The target was a helix-turn-helix domain-containing protein from an unclassified Nocardia, possibly just one domain of it.

Target sequence: MALSEAQAKVLGALARGQPLTTQELSTRTELAATTVRAAATSLTHDGWTANTDGIPTYWRITDCGLRLVATRPYREYRTTNA

Starting antibody Fv, numbered sequentially along each chain: VH: EVKLVESGGGLVQPGGSLTLSCATSGFTFSSYDMYWVRQTPEKRLEWVAYISKDSSFIYYSDAVKGRFTISRDNAKNTLFLQMSRLKSEDTAVYYCARNNPDPIDYWGQGTSVTVSS VL: DVVMTQTPLSLPVSLGDQASISCRSSQSLVDDGASQYLHWYLQKPGQSPKLLIYKVSNRFSGVPDRFSGSGSGTDFTLKISRVEAEDLGVYFCSQDYAVEDLTFGGGTKLEIK

A model of the two together, with the target as the first chain:
Amino acid sequence: MALSEAQAKVLGALARGQPLTTQELSTRTELAATTVRAAATSLTHDGWTANTDGIPTYWRITDCGLRLVATRPYREYRTTNA
Amino acid sequence: EVKLVESGGGLVQPGGSLTLSCATSGFTFSSYDMYWVRQTPEKRLEWVAYISKDSSFIYYSDAVKGRFTISRDNAKNTLFLQMSRLKSEDTAVYYCARNNPDPIDYWGQGTSVTVSS
Amino acid sequence: DVVMTQTPLSLPVSLGDQASISCRSSQSLVDDGASQYLHWYLQKPGQSPKLLIYKVSNRFSGVPDRFSGSGSGTDFTLKISRVEAEDLGVYFCSQDYAVEDLTFGGGTKLEIK
């Protein structure tokens, strides 16, 4: 099943492998933090990302996610540090 | 005219190291993702490494992961492949290739690497 | 990884013949926008590969219209309507759906009978 726009943006922001908080993802994607959390939770459920249990939660891309974000539908979502 | 010229190939012993270079001209190098692709003595084509235009995304084939390093110098319009712990299976002609954005549209002439005891 | 299977491995022809080369992928090459990432290259003797056809049916700049590509999903065909001497060499199909899974067929040698 294809990723939503929000999921693709969150995955793309994580594509360099840097762990990011929900707030950092919200800033980089320009999505509301609640939208980011829902997208990141869904990506994690499907194995594209993973998160820490701590406070704040850090999200990171998995090896499977790196393969996904390199494909035609999603590779334009990849971002670099501002 | 798009031009890609590989160099640095040669004969090397197993376990050795070699660095390949690809000098580019005739296009804005910093606007293109690049590949190294090799052609084995059996004439099979295999991708080796990929680097995005700003070096932010780098991928290696499983055959070379941990042994080879792709890099680029956008100021000098040059692509590199650092090869270490070379094996006989790495014997091939190595091509520098431009990705536009897909597919590869131009290949260099290739540089030959022979890994032999 | 996506395996590309070409047939035949060798295709002997007379000049002026029609030639047909098959390429089969182990997975669909269609993206969300319906574009298909199957490409054809020609490697003439002593030369590097050159792009011939991209995204199934689009001829690259300078490629004669006697070359045509077709197919969908996993089954693809390159046709040459009237083979000329300059067409001789090895033809490769290729897919690049993912940057880290660029794969090529084993090649088809087009040669004179």

Every structure and every effect on binding described here was computed, not measured.

Trial 1 tested VH Y50→F/VH Y59→K/VL D32→W, and the variant, modelled with the target, was seemingly a weaker binder than the parent, at this point the starting design. In the parent's CDR-H2, VH Y59 packed against target A70 and VH Y50 grazed target R78. VL D32, in CDR-L1, lay at the edge of target A2, P73 and Y74. The variant could not be placed reliably, so its contacts were unknown. A lysine may have been unwelcome near this arginine-rich surface, but the lost tyrosine hydroxyl and the bulky tryptophan could not be ruled out.

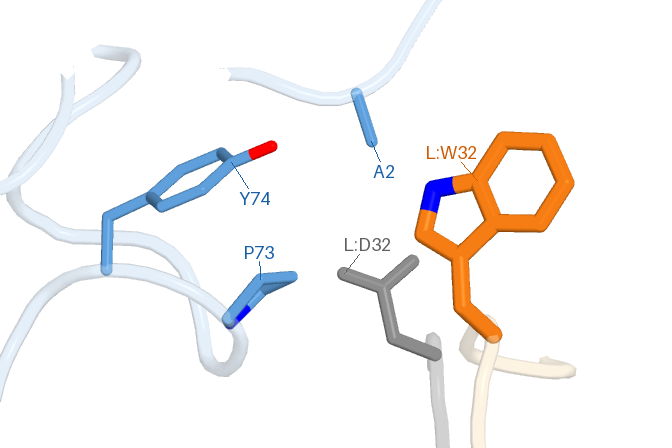
Overlay of VL D32→W near target A2, P73 and Y74, with the old side chain gray, the new one orange and target residues blue. Only one of the repeated predictions is pictured each time, with dashes for its possible hydrogen bonds; the description keeps to bonds found in a majority of the models.

In trial 2, with VH P101→R/VL Y37→K present, the hold on the target was predicted to loosen. VH P101, in CDR-H3, had only brushed target R75, while the ring of VL Y37, in CDR-L1, had rested against target R72. No dependable pose emerged. Both mutations put positive charge where the parent met an arginine, which made repulsion a plausible cause.

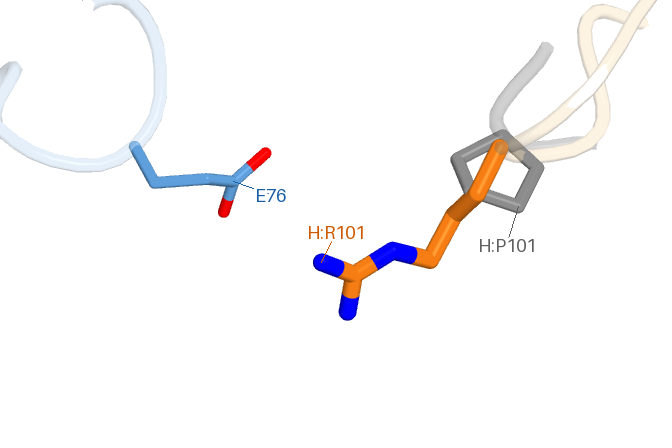
Overlay of VH P101→R near target E76.

In trial 3, the VL D96→E/VL V99→F form was predicted to grip the target less tightly. Both positions lay in CDR-L3. VL D96 had made only marginal contact with target R72, whereas VL V99 had formed a backbone-to-backbone hydrogen bond with target A70 and packed against A70 and R75. The variant's position was uncertain. A phenyl ring may have been too large to let the backbones meet, though the longer acid could also have contributed.

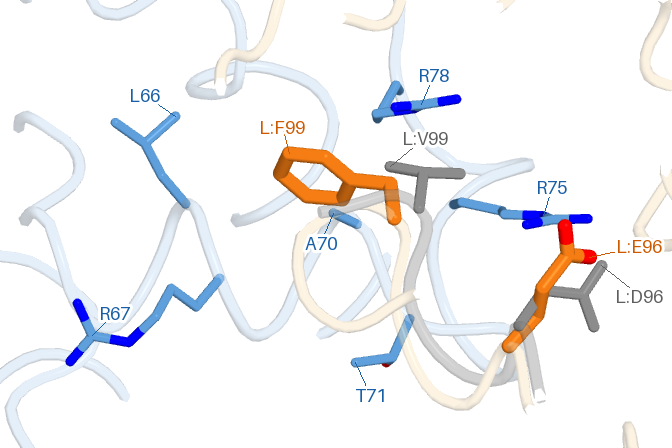
Overlay of VL V99→F and VL D96→E near target L66, R67, A70, T71, R75 and R78.

Trial 4 made VH F57→I alone, and its computed hold was looser than the parent's. The CDR-H2 phenylalanine had packed against target A15, R16, R78 and T79, and with isoleucine the complex had no trustworthy pose. Hydrophobicity alone was apparently not enough here. A flat aromatic ring can lie along arginine side chains in a way that a short, branched one cannot.

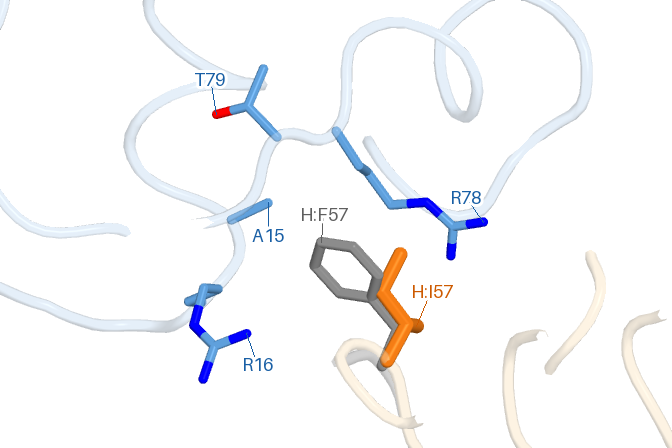
Overlay of VH F57→I near target A15, R16, R78 and T79.

In trial 5, the predicted effect of VH N99→D/VH P101→G/VL G33→F was an improvement in binding. VH N99, in CDR-H3, had made no stable contact, but the aspartate formed salt bridges with target R72 and R75. VL G33 had also been idle, and the phenylalanine packed against target A2, P73 and Y74. VH G101 only skimmed R72 and R75.

Elsewhere, VH Y50 gained a hydrogen bond to target R78, and VL D32 packed against target A2 and hydrogen-bonded to Y74. Target R72 lost its salt bridge and packing with VH D102, and its packing with VL Y97. Charge pairing and the covering of a nonpolar patch both offered reasonable explanations, but their shares could not be separated. The variant became the parent.

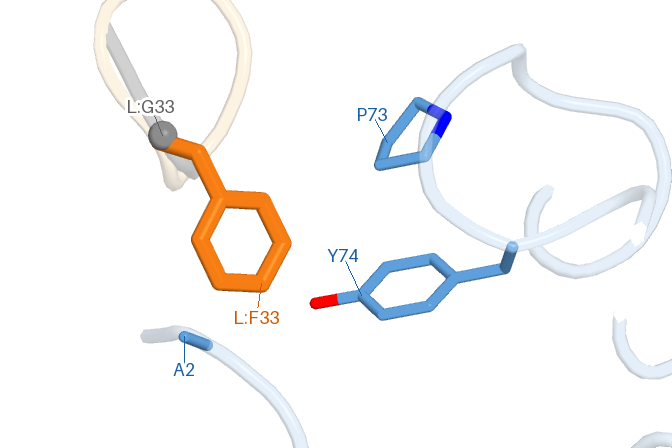
Overlay of VL G33→F near target A2, P73 and Y74.

Trial 6 introduced VH D99→Q/VL Y37→F, which by the prediction weakened binding. The parent's VH D99 bridged target R72 and R75, and its VL Y37 packed against target R72 and P73. No reliable complex was obtained. Neutral glutamine could not have kept the salt bridges, a likely cost, although the tyrosine's hydroxyl was removed at the same time.

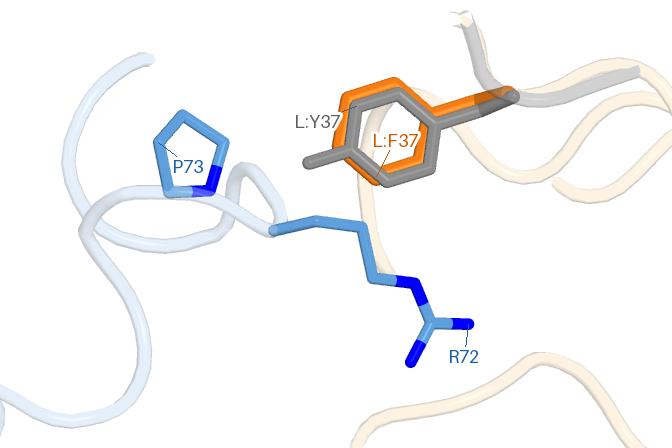
Overlay of VL Y37→F near target R72 and P73.

The VH S56→G variant of trial 7 seemed, in the modelled complex, to be a stronger binder. The CDR-H2 serine had hydrogen-bonded to target R16 through both backbone and side chain, and had packed against target T80. Glycine kept only the backbone bond, but the neighbouring VH F57 gained packing against target T79 and T80. Removing the side chain may have let the ring settle more fully, outweighing the lost hydrogen bond. The mutation was carried forward.

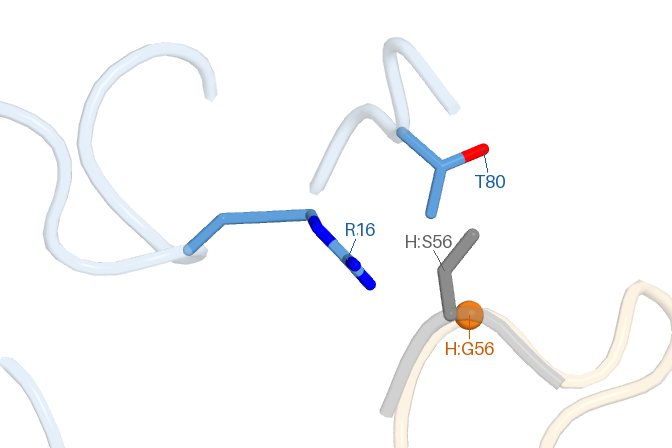
VH S56→G with target R16 and T80.

In trial 8, once VH S55→G/VL A34→G was in place, the hold was expected to tighten. Neither position, in CDR-H2 and CDR-L1 respectively, touched the target consistently before or after, and VL A98 lost its packing against target T71. The contacts did not explain the gain. Glycine permits backbone angles that other residues disfavor, so it may have eased the turns in these loops. Both mutations were kept.

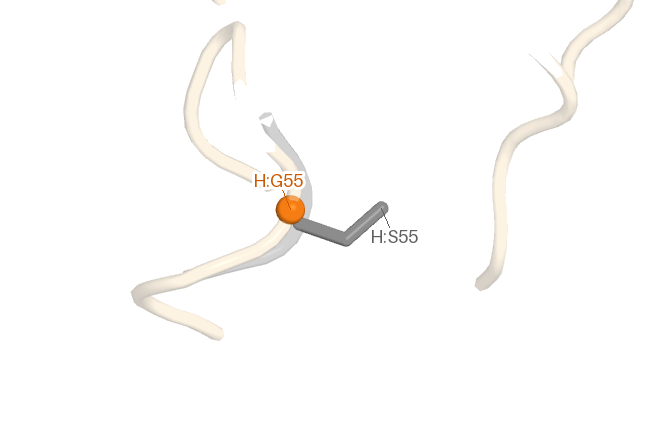
VH S55→G, with no target residue close enough to be drawn.

Trial 9 gave the VL D32→P/VL S35→N form, which was computed to grip more tightly. The proline kept the aspartate's packing against target M1 and A2 but gave up its hydrogen bond to Y74. VL position 35 stayed out of steady contact. VH G56 also lost its backbone bond to target R16, and VH F57 its packing against T79. No new contact accounted for the result, though proline may have steadied CDR-L1 against the target's N-terminus. This variant became the parent.

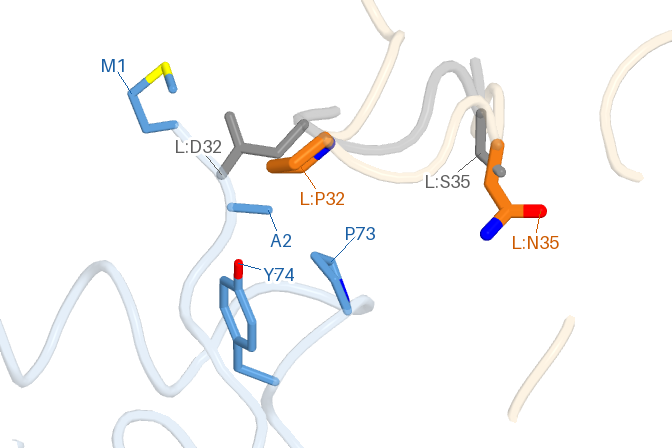
VL D32→P and VL S35→N with target M1, A2, P73 and Y74.

In trial 10, the predicted hold of VL Y37→T/VL Y97→W was far looser than the parent's. VL Y37 had packed against target R72 and P73, whereas threonine hardly reached R72. In CDR-L3, tryptophan preserved the tyrosine's packing against target T71 and its backbone bond with R72, and added packing against P73. However, VL F33 lost its packing against target A2 and Y74, and VH D33 its salt bridge with R78. Small additions, including backbone bonds from VH G56 to target R16 and VH G101 to R72, did not compensate. Losing the ring at VL 37 may have been costly, or the larger indole may have displaced CDR-L1.

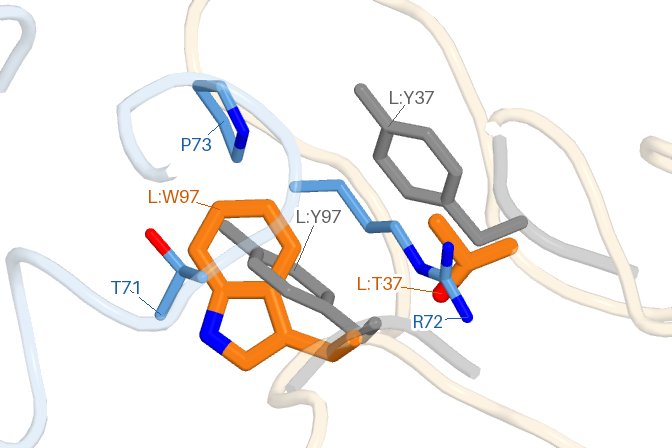
VL Y97→W and VL Y37→T with target T71, R72 and P73.

In trial 11, the computed effect of VH G56→K/VH Y59→L was a large reduction in binding. Where glycine had scarcely touched target R16, lysine packed against it, bringing like charges together. VH Y59 had hydrogen-bonded to target R78, while leucine could not and merely grazed A70. VH F57 picked up target L66 and A70, but the salt bridges from VH K53 to target E76 and from VH D33 to R78 disappeared. Repulsion and the missing hydrogen bond may together have shifted CDR-H2.

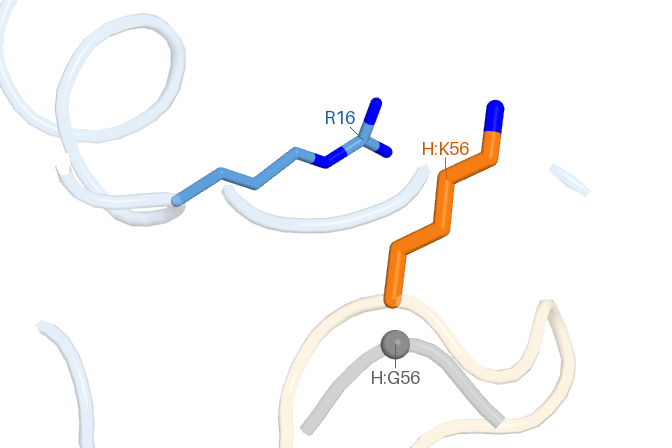
VH G56→K with target R16.

Trial 12 made VL Y37→F by itself, and the prediction was that it weakened binding. Phenylalanine still packed against target R72 but no longer against P73, while VH G56 regained its backbone bond to target R16. Only a hydroxyl had been removed, so that group seemed to matter, perhaps by extending or positioning the ring. The mutation could therefore have contributed in trial 6 as well.

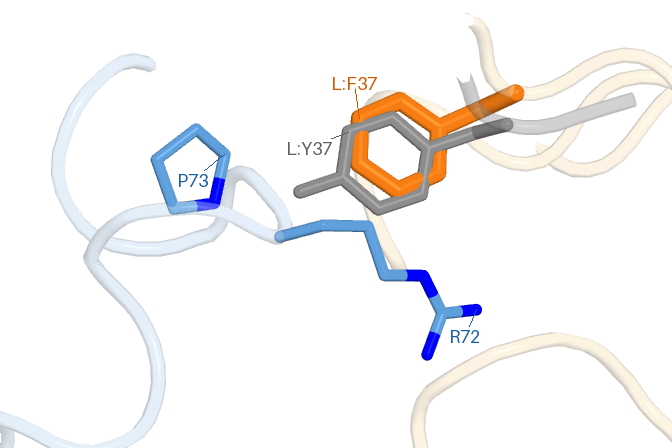
VL Y37→F with target R72 and P73.

The VH K53→T/VH F57→I/VH G101→P variant of trial 13 appeared, as modelled, to be a far weaker binder. Threonine lost the salt bridge that VH K53, in CDR-H2, had made with target E76. Isoleucine kept the phenylalanine's packing against target R78 but not against A15 or R16. Proline made backbone hydrogen bonds to target R72 and R75, which glycine had only skimmed, and VH Y59 and VL V99 added packing against target A70 and R72, respectively. The CDR-H2 losses probably dominated, in keeping with trial 4.

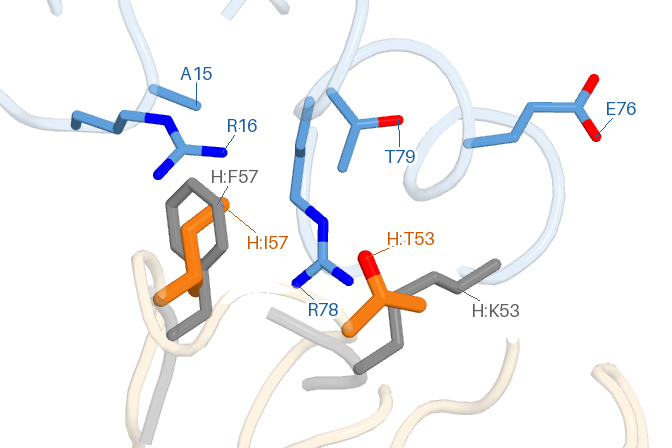
VH F57→I and VH K53→T with target A15, R16, E76, R78 and T79.

In trial 14, with VH P103→V/VL Q36→T/VL L102→V present, the hold was predicted to tighten. None of the original residues had steadily contacted the target, and afterwards only VH V103, in CDR-H3, came to graze target R72. The gains lay elsewhere: VH G101 and VH G56 made backbone bonds to target R72 and R16, respectively, and VH F57 recovered its packing against T79. VH D33 lost its salt bridge with target R78, so that pairing seemed dispensable. The mutations probably acted indirectly through loop shape, and all were carried forward.

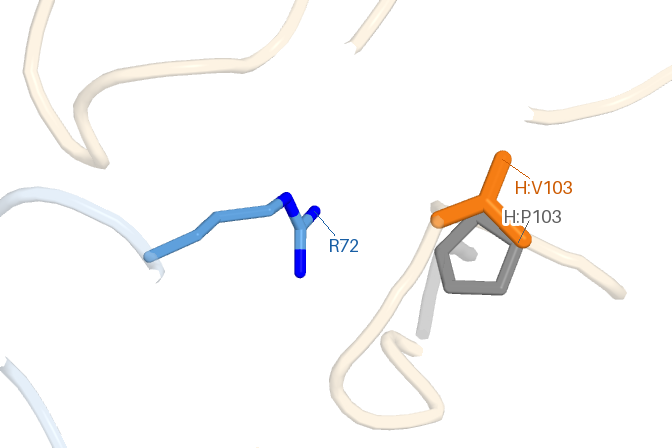
VH P103→V with target R72.

In trial 15, the VH D33→P/VH D99→E/VH D102→N form was predicted to grip far less tightly. VH D33, in CDR-H1, had formed a salt bridge with target R75 despite lying near the like-charged E76. VH D99 had bridged target R72 and R75, and VH D102 had only brushed R72. The variant could not be positioned with confidence. Removing two acids and lengthening another probably spoiled the charge match with these arginines, though proline might also have distorted CDR-H1.

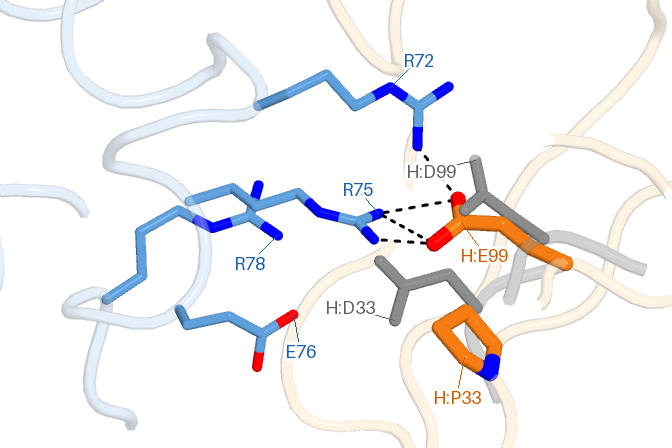
Overlay of VH D99→E and VH D33→P near target R72, R75, E76 and R78.

The best design came from trial 14 and combined the mutations of trials 5, 7, 8, 9 and 14. It was predicted to bind far better than the starting Fv, with a confidently modelled interface.

Final sequence: VH: EVKLVESGGGLVQPGGSLTLSCATSGFTFSSYDMYWVRQTPEKRLEWVAYISKDGGFIYYSDAVKGRFTISRDNAKNTLFLQMSRLKSEDTAVYYCARDNGDVIDYWGQGTSVTVSS VL: DVVMTQTPLSLPVSLGDQASISCRSSQSLVDPFGNTYLHWYLQKPGQSPKLLIYKVSNRFSGVPDRFSGSGSGTDFTLKISRVEAEDLGVYFCSQDYAVEDVTFGGGTKLEIK

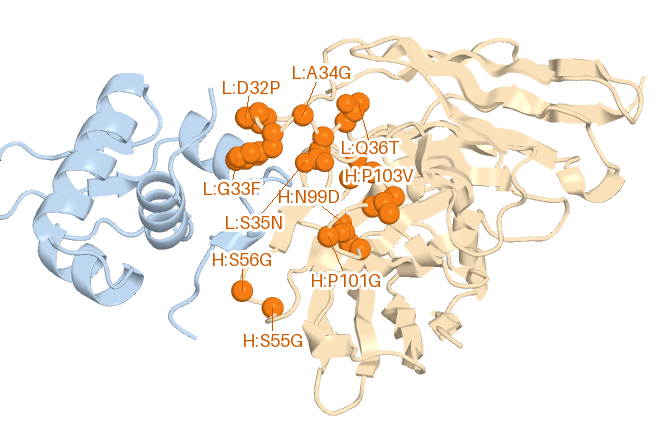
The final complex, with the target pale blue, the binder pale orange and side chains that differ from the start as orange spheres.

Overall, the predictions favored a binder that met target R72 and R75 with short acids, at VH D99, VH D33 and VL D96, and paired target E76 with VH K53. Aromatic side chains carried much of the packing: VH F57 against target A15, R16 and R78 to T80, VL F33 against A2, P73 and Y74, and VL Y37 against R72. The preferences for VH F57 over isoleucine and VL Y37 over phenylalanine were each shown by a single mutation. VH Y50 and VH Y59 supplied hydrogen bonds to target R78, while VL Y97 and the compact VL V99 paired their backbones with target R72 and A70.

Glycine was favored over serine at VH 56, and the gains that came with glycines at VH 55 and VL 34 and proline at VL 32 suggested that loop shape mattered too. The predictions argued against adding positive charge beside target R16, R72 or R75, stripping acids from around the latter pair, or trading the contacting aromatic rings for smaller side chains.